Interviewer: The target is a metal-binding protein from Gammaproteobacteria: MSSIHGHEVLQMMLDAGESFTTERLIAAIEKRFGHDARFHTCSASDMTAAALVEFLTERGKFIPLEAGFTTSASKICQH

The starting antibody Fv, numbered sequentially along each chain, is: VH: QVQLVQSGAEVKKPGASVKVSCKAFGYTLTDRTMHWVRQAPGQGLEWVGWIFPSPDSTNYAQKFQGRVTMTRDTSISTAYMELSRLRSDDTAVYYCARYTFGKGLQIIWGQGTMVTVSS VL: DIQMTQSPSSVSASVGDRVTIACRASESIDDDLNWYQQRPGKAPQLLIYAASTLASGVPSRFSGSGSGTDFTLTINSLQPEDFATYYCQQIYSIEYTFGGGTKLEIK

Structure prediction before any mutation:
């Protein structure tokens, strides 16, 4: 299985058009890409869905809402 | 209300090991990265590493590779950092830290654990 | 490994002043830069993440700017509680690194 870039997860969130909690996002990633999928960014590799969500959280890729979070197109890097 | 409470101060001789604990209170989720940061007296901050659960994975700063081991016990919401083959320049306050993401991003820090290495 | 250089190492200022602190990365880190405040004897506190986004609960007199290699923390209208040491940190690479710190002292 080839590794999936984290920006594909951000794009999935935009396409869904809804807010997420951490748990719902991990479930959506696993449903979309498979439970055993691995993820990378320009600076990190070999992440599980949960690790990727933590990685993106720490780097400010999510915009907080009252009951969850979203992302925006401006958070998706042109790497 | 989220808190991280660390184990108490330690005095060690060179060559010994120390294991610092960091217990989380008030969390509803246990699958979060725990970061460890140290600060020698009068000096700046230095990142030691992190541990992420499910499955457990770790990432350590190069200078600690082979001497540091980070572990966790999720049944008691506790993370550990063990540093072996201690030297005098390992004397520092060791902090655990964890990101929180509620109404925005913030970091919760433990109170710090002073580890003194002297002969 | 990415080195972070802060300047100045210390600065004296008065309540009400505007202070600017610089942080330079040895290579591009995009906007993966955090700023921290540390009061004496206390753990650090996150002020700014992603170079320019205020962390939860941080007053708007703090602001961050920059991307790539050159970053700035600005404190507008200093308050008594702002006298502390400030650190930048890159989290771009797999080995996170802090700057050396800038001590802000009351004049």
């Amino acid at each position: 299985m080839s590794s999936i870039h984290g920006h594909e997860v951000l794009q999935m969130m935009l396409d869904a058009g809804e807010s997420f909690t951490t748990e719902r996002l991990i479930a959506a990633i696993e449903k979309r890409f498979g439970h055993d999928a691995r993820f990378h960014t320009c600076s990190a590799s070999d992440m599980t869905a949960a690790a990727l969500v933590e990685f993106l959280t720490e780097r400010g890729k999510f915009i907080p809402l009252e009951a969850g979070f979203t992302t925006s197109a401006s958070k998706i890097c042109q790497h | 209300q989220v808190q991280l409470v660390q184990s108490g101060a330690e005095v060690k001789k060179p060559g010994a090991s120390v294991k610092v604990s960091c217990k989380a209170f008030g969390y509803t989720l246990t699958d979060r990265t725990m970061h460890w940061v140290r600060q020698a007296p009068g000096q700046g901050l230095e990142w030691v590493g992190w541990i992420f659960p499910s499955p457990d994975s770790t990432n350590y700063a190069q200078k600690f590779q082979g001497r540091v081991t980070m572990t966790r016990d999720t049944s008691i919401s506790t993370a550990y950092m063990e540093l072996s083959r201690l030297r005098s320049d390992d004397t520092a306050v060791y902090y655990c830290a964890r990101y929180t993401f509620g109404k925005g991003l913030q970091i919760i820090w433990g109170q710090g654990t002073m580890v003194t290495v002297s002969s | 490994d990415i080195q972070m250089t802060q300047s100045p190492s210390s600065v004296s200022a008065s309540v009400g002043d505007r202070v600017t602190i610089a942080c330079r990365a040895s290579e591009s880190i995009d906007d993966d830069l955090n700023w921290y405040q540390q009061r004496p004897g206390k753990a650090p506190q996150l002020l700014i993440y992603a170079a320019s986004t205020l962390a939860s609960g941080v007053p708007s007199r703090f602001s961050g700017s920059g991307s790539g290699t050159d970053f700035t923390l600005t404190i507008n209208s200093l308050q008594p509680e702002d006298f502390a040491t400030y650190y930048c940190q890159q989290i771009y690479s797999i080995e996170y690194t802090f700057g050396g710190g800038t001590k802000l002292e009351i004049k």

Designer: All structures and binding effects discussed here are computed predictions, not measurements.

Interviewer: What does VH R32G, in CDR-H1, do?

Designer: The variant ranks lower than its parent, the starting design. VH Arg32 forms a salt bridge with Glu54 on a target helix, whereas glycine hardly reaches it. Losing that charge pair probably outweighs a new contact between VL Asp30 and target His79.

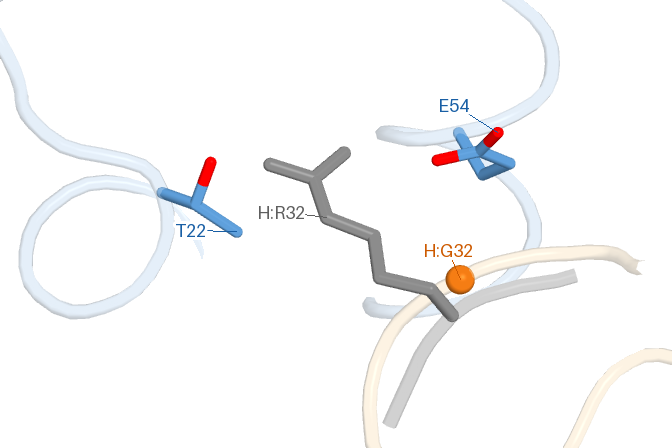
VH R32G beside target Thr22 and Glu54, with the old side chain gray, the new one orange and target residues blue. Here and below, any dashes link polar atoms that lie close in one sampled model; the text counts only contacts that most of the models share.

Interviewer: And VH R32Q with VH L105M, in CDR-H3?

Designer: That ranks far lower. The edits remove the Glu54 salt bridge and replace a leucine resting against target Glu58. The complex cannot be modelled reliably, and neither edit can be singled out.

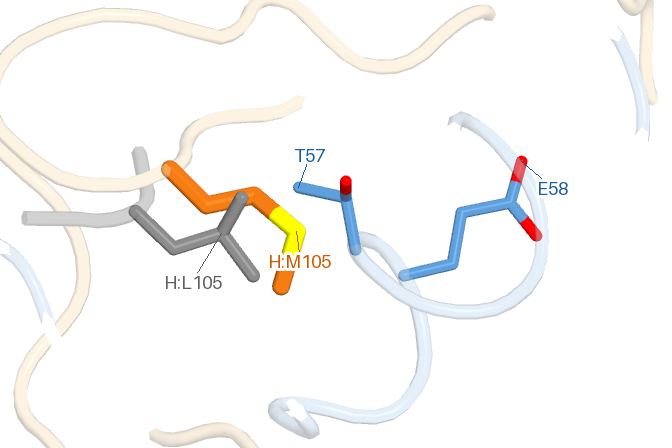
VH L105M with target Thr57 and Glu58.

Interviewer: What about VH Y99N in CDR-H3 with VL I91Y in CDR-L3?

Designer: They are predicted to impair binding severely. In the parent, VH Tyr99 lies against target Glu58, while VL Ile91 holds target Arg59 through packing and a backbone hydrogen bond. Shrinking one and enlarging the other may spoil the fit, though the variant's placement is uncertain.

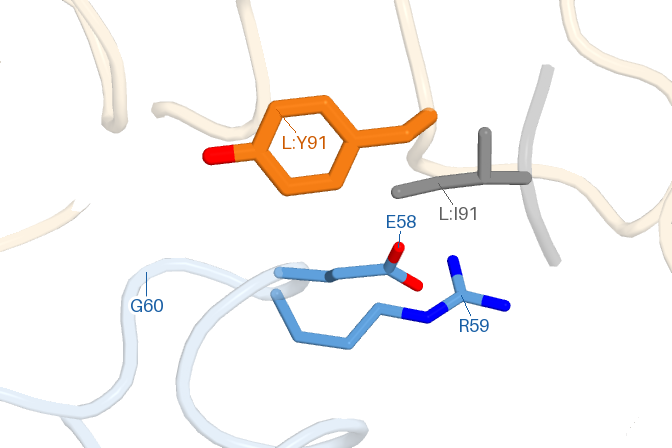
VL I91Y with target Glu58, Arg59 and Gly60.

Interviewer: How does VH K103E in CDR-H3 fare with VL D30S in CDR-L1?

Designer: It ranks higher and becomes the parent. Both positions are peripheral. VH Lys103 grazes target Pro64 and Glu66, and glutamate grazes only Pro64. The VL edit trades a faint contact with target His79 for one with Gln78. These contacts do not explain the gain.

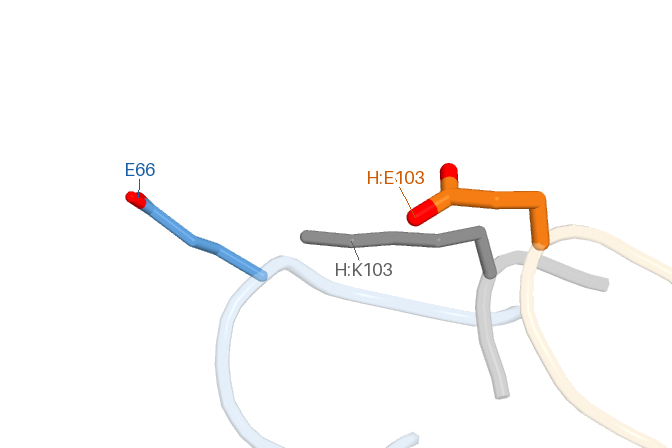
VH K103E with target Glu66.

Interviewer: Suppose VH R32Y comes with the reversal VL S30D.

Designer: That variant is expected to be a much weaker binder. Tyrosine leans on target Thr22 and Glu54 but cannot keep the salt bridge, and VH Thr33 stops packing against Glu54. A hydrogen bond from VL Asp30 to target His79 apparently cannot compensate.

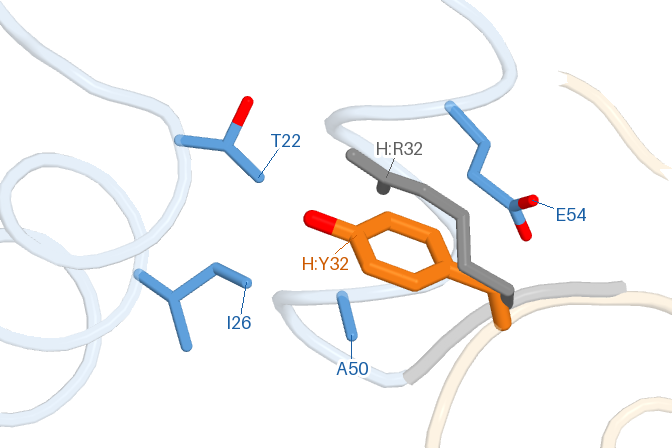
VH R32Y with target Thr22, Ile26, Ala50 and Glu54, the old binder overlaid on the new pose.

Interviewer: What happens with VL Y92S and S93Q, in CDR-L3?

Designer: The pair is far inferior by the score. VL Tyr92 sits against Cys42 in a target loop and makes a backbone hydrogen bond to Ser43, whereas serine only brushes Ser43. VH Arg32 also loses its packing against target Glu54. VL position 93 makes no lasting contact either way, so the missing tyrosine is the likelier cause.

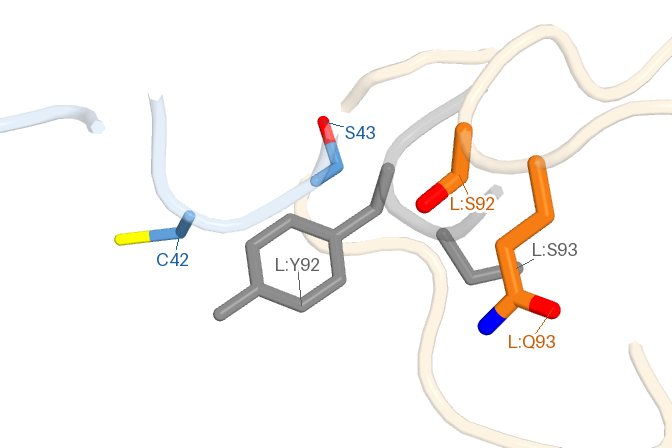
VL Y92S and S93Q with target Cys42 and Ser43.

Interviewer: And VH L105Y with VL D31W, in CDR-L1?

Designer: This ranks far lower. VH Leu105 nestles against target Thr57 and Glu58, while VL Asp31 only skims target Lys61 and Gln78. The aromatic rings may be too bulky, but there is no dependable structure to check.

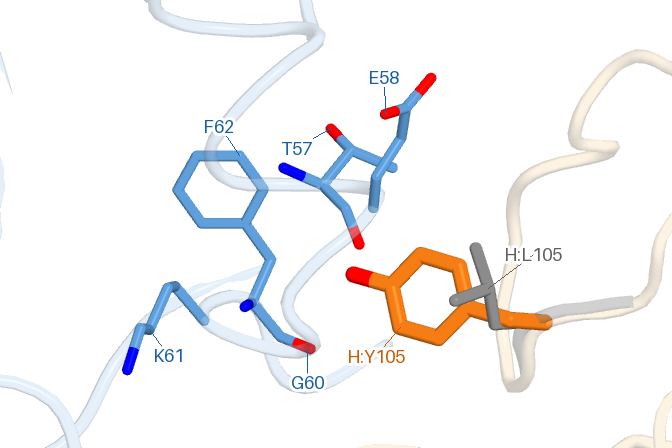
VH L105Y overlaid on the parent's pose, with target Thr57, Glu58, Gly60, Lys61 and Phe62.

Interviewer: What do VH D31N and T33S do in CDR-H1?

Designer: They are predicted to impair binding. Asn31 meets target Ala50, where aspartate only grazed Glu54. Ser33 keeps threonine's backbone hydrogen bond to target Glu54 but trades packing for hydrogen bonds to Glu54 and Glu58. Meanwhile VH Phe52 shifts from target Ala50 and Ala51 to Phe55 and Glu58, and VL Tyr92 loses its bond to target Ser43. The rearrangement seems to cost more than the new bonds return.

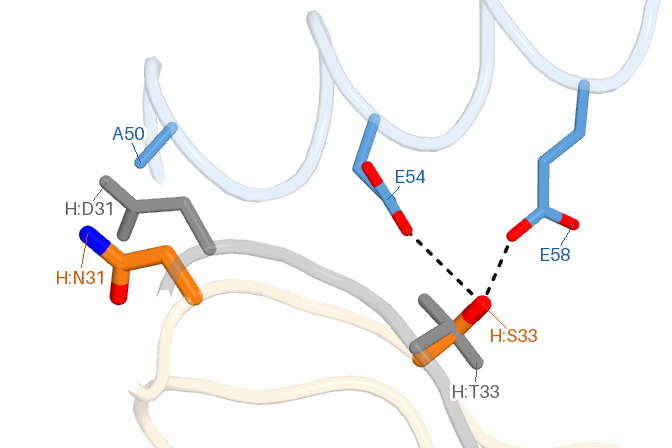
VH T33S and D31N with target Ala50, Glu54 and Glu58.

Interviewer: How about VH Y99G with VL I94R, in CDR-L3?

Designer: It is inferior by the score. Glycine gives up tyrosine's contact with target Glu58, and arginine finds no stable partner where isoleucine brushed target Ser43. VH Arg32 and Thr33 stop packing against target Glu54, and the salt bridge goes. VH Thr33 gains a hydrogen bond to Glu54 and VL Ile91 reaches Glu58, apparently too little in exchange.

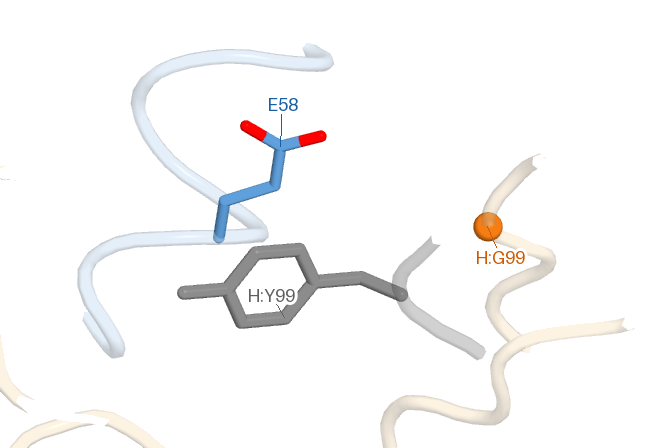
VH Y99G with target Glu58.

Interviewer: And VH T33F alone?

Designer: This is expected to be a stronger binder, and the edit is carried forward. Threonine's backbone hydrogen bond to target Glu54 disappears, but the ring spreads across Glu54, Phe55 and Glu58. Glutamates have nonpolar stems, so with Phe55 they plausibly offer a ring a good surface.

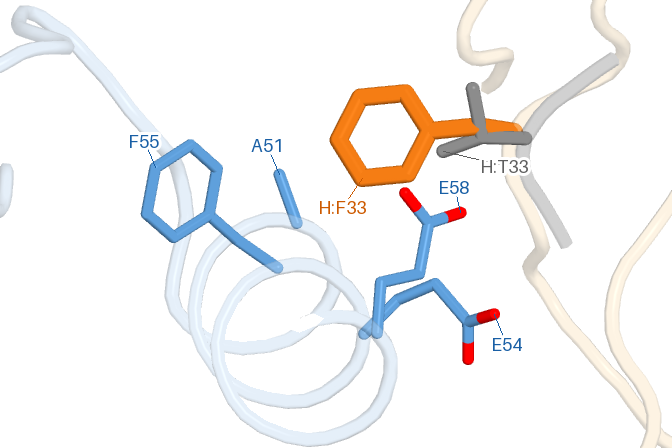
VH T33F with target Ala51, Glu54, Phe55 and Glu58.

Interviewer: What does VL I91Q do to that parent?

Designer: It ranks far lower. Glutamine keeps the contacts with target Arg59 and adds hydrogen bonds to Arg59 and Ser43. However, VH Phe101 leaves target Phe62, Pro64 and Phe69 and meets Glu54 instead. That hydrophobic patch probably matters more than the extra bonds.

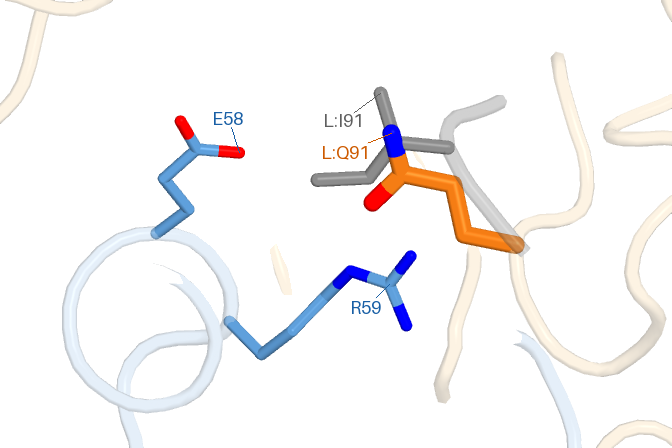
VL I91Q with target Glu58 and Arg59.

Interviewer: And VH L105W with the framework edit VL Y49R?

Designer: A much weaker binder is expected. Tryptophan may crowd leucine's place by target Thr57 and Glu58, and arginine puts a charge where VL Tyr49 covers target Gly60. No trustworthy binding arrangement emerges, so both explanations are tentative.

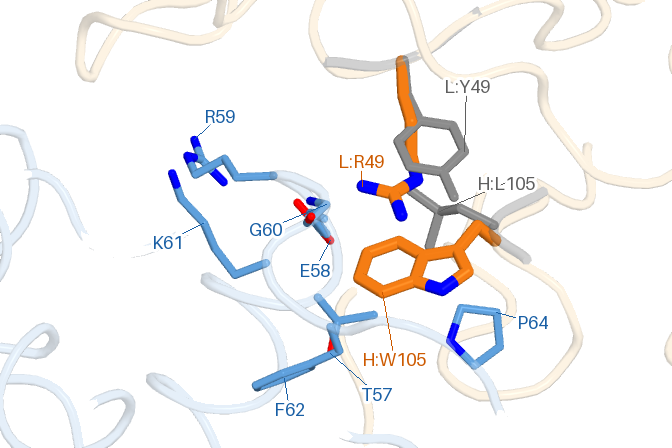
VH L105W and VL Y49R overlaid on the parent's pose, with target Thr57 through Phe62 and Pro64.

Interviewer: What about VH L105Q by itself?

Designer: By the score, it is far inferior. Glutamine hydrogen-bonds to the backbone of target Thr57 but loses leucine's packing against Thr57 and Glu58. This isolated edit suggests that nonpolar contact is what counts here.

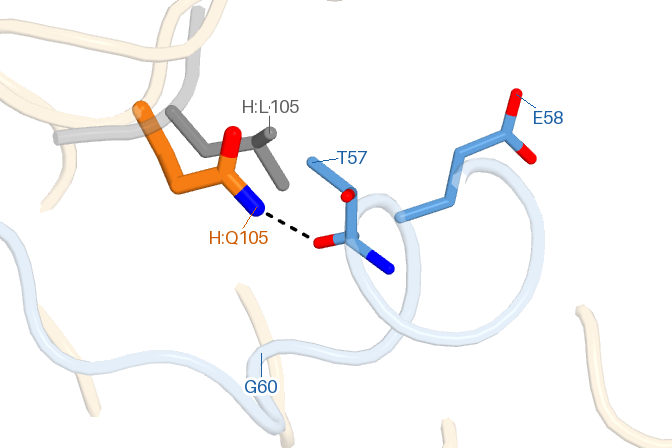
VH L105Q with target Thr57, Glu58 and Gly60.

Interviewer: And VH L105K?

Designer: It is predicted to impair binding greatly. Lysine might seem a partner for target Glu58, but the model finds no convincing placement. As with glutamine, a polar tip seems a poor substitute for leucine's compact hydrocarbon.

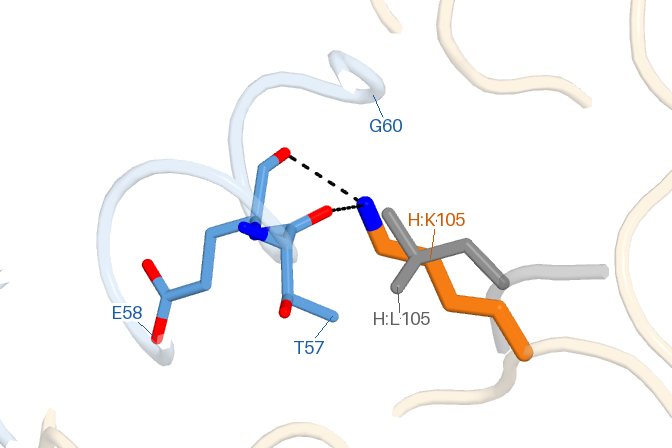
VH L105K with target Thr57, Glu58 and Gly60.

Interviewer: How do VH D31H and R32K fare together?

Designer: The variant is superior by the score and becomes the parent. Asp31 only skims target Ala50 and Glu54, whereas histidine settles against Ile26 and Ala50. Arg32 by now merely packs against target Glu54, and lysine keeps that contact while restoring the salt bridge. Either edit, or both, may supply the gain.

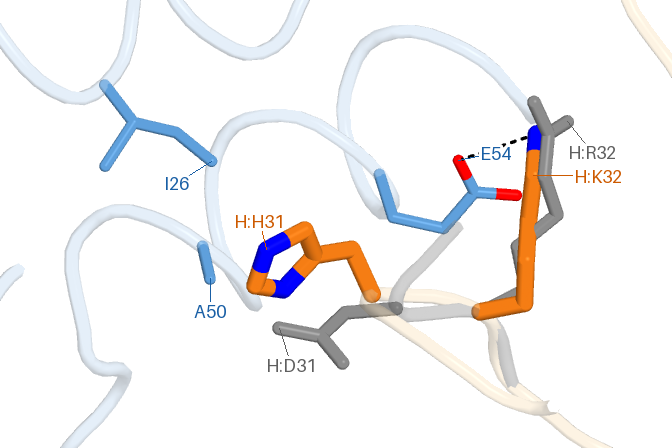
VH D31H and R32K with target Ile26, Ala50 and Glu54.

Interviewer: What about VH Q106S, in CDR-H3?

Designer: It ranks about level, so the parent stays. Neither residue makes a persistent contact with the target, which probably explains the indifference.

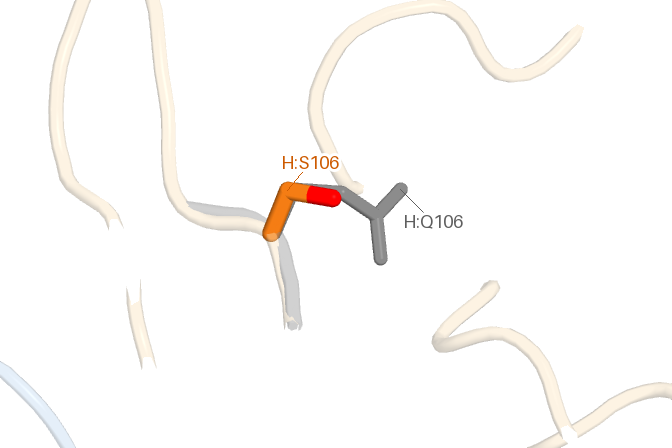
VH Q106S, with no target residue near enough to draw.

Interviewer: Which design is best overall?

Designer: The one carrying VH D31H, R32K, T33F and K103E with VL D30S. It ranks far higher than the start, and its interface is confidently predicted. Its sequence is: VH: QVQLVQSGAEVKKPGASVKVSCKAFGYTLTHKFMHWVRQAPGQGLEWVGWIFPSPDSTNYAQKFQGRVTMTRDTSISTAYMELSRLRSDDTAVYYCARYTFGEGLQIIWGQGTMVTVSS VL: DIQMTQSPSSVSASVGDRVTIACRASESISDDLNWYQQRPGKAPQLLIYAASTLASGVPSRFSGSGSGTDFTLTINSLQPEDFATYYCQQIYSIEYTFGGGTKLEIK

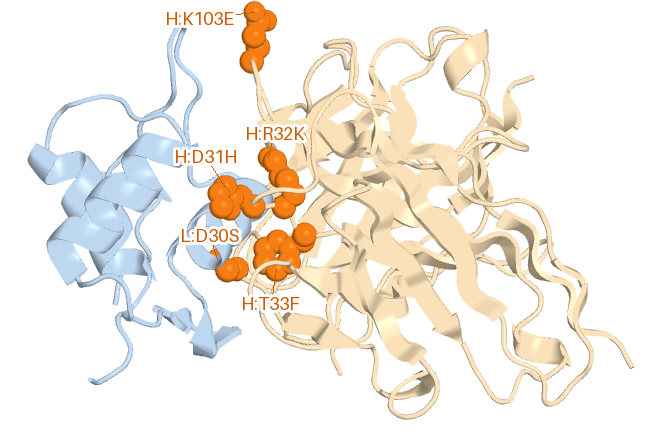
The whole final complex, target pale blue and binder pale orange, with side chains that differ from the start as orange spheres.

Interviewer: So what does this target want from a binder?

Designer: The predictions favor close packing along the target helix around Glu54 and Glu58, using rings at VH His31, Phe33, Phe52 and Tyr99 and a compact nonpolar side chain at VH Leu105. They favor keeping VH Phe101 on the target's Phe62, Pro64 and Phe69 patch, with VL Tyr49, Ile91 and Tyr92 at target Gly60, Arg59 and Ser43, respectively.

They also favor a positive residue at VH position 32, paired with target Glu54. Hydrogen bonds from VH His35 to target Glu58 and from VL Tyr96 to target Arg59 persist, though no edit tests them.

The predictions argue against polar or charged residues at VH position 105, and against adding hydrogen bonds at the expense of packing. Less certainly, since those edits come in pairs, they disfavor large rings at VH position 105 and small replacements for VH Tyr99 or VL Tyr92.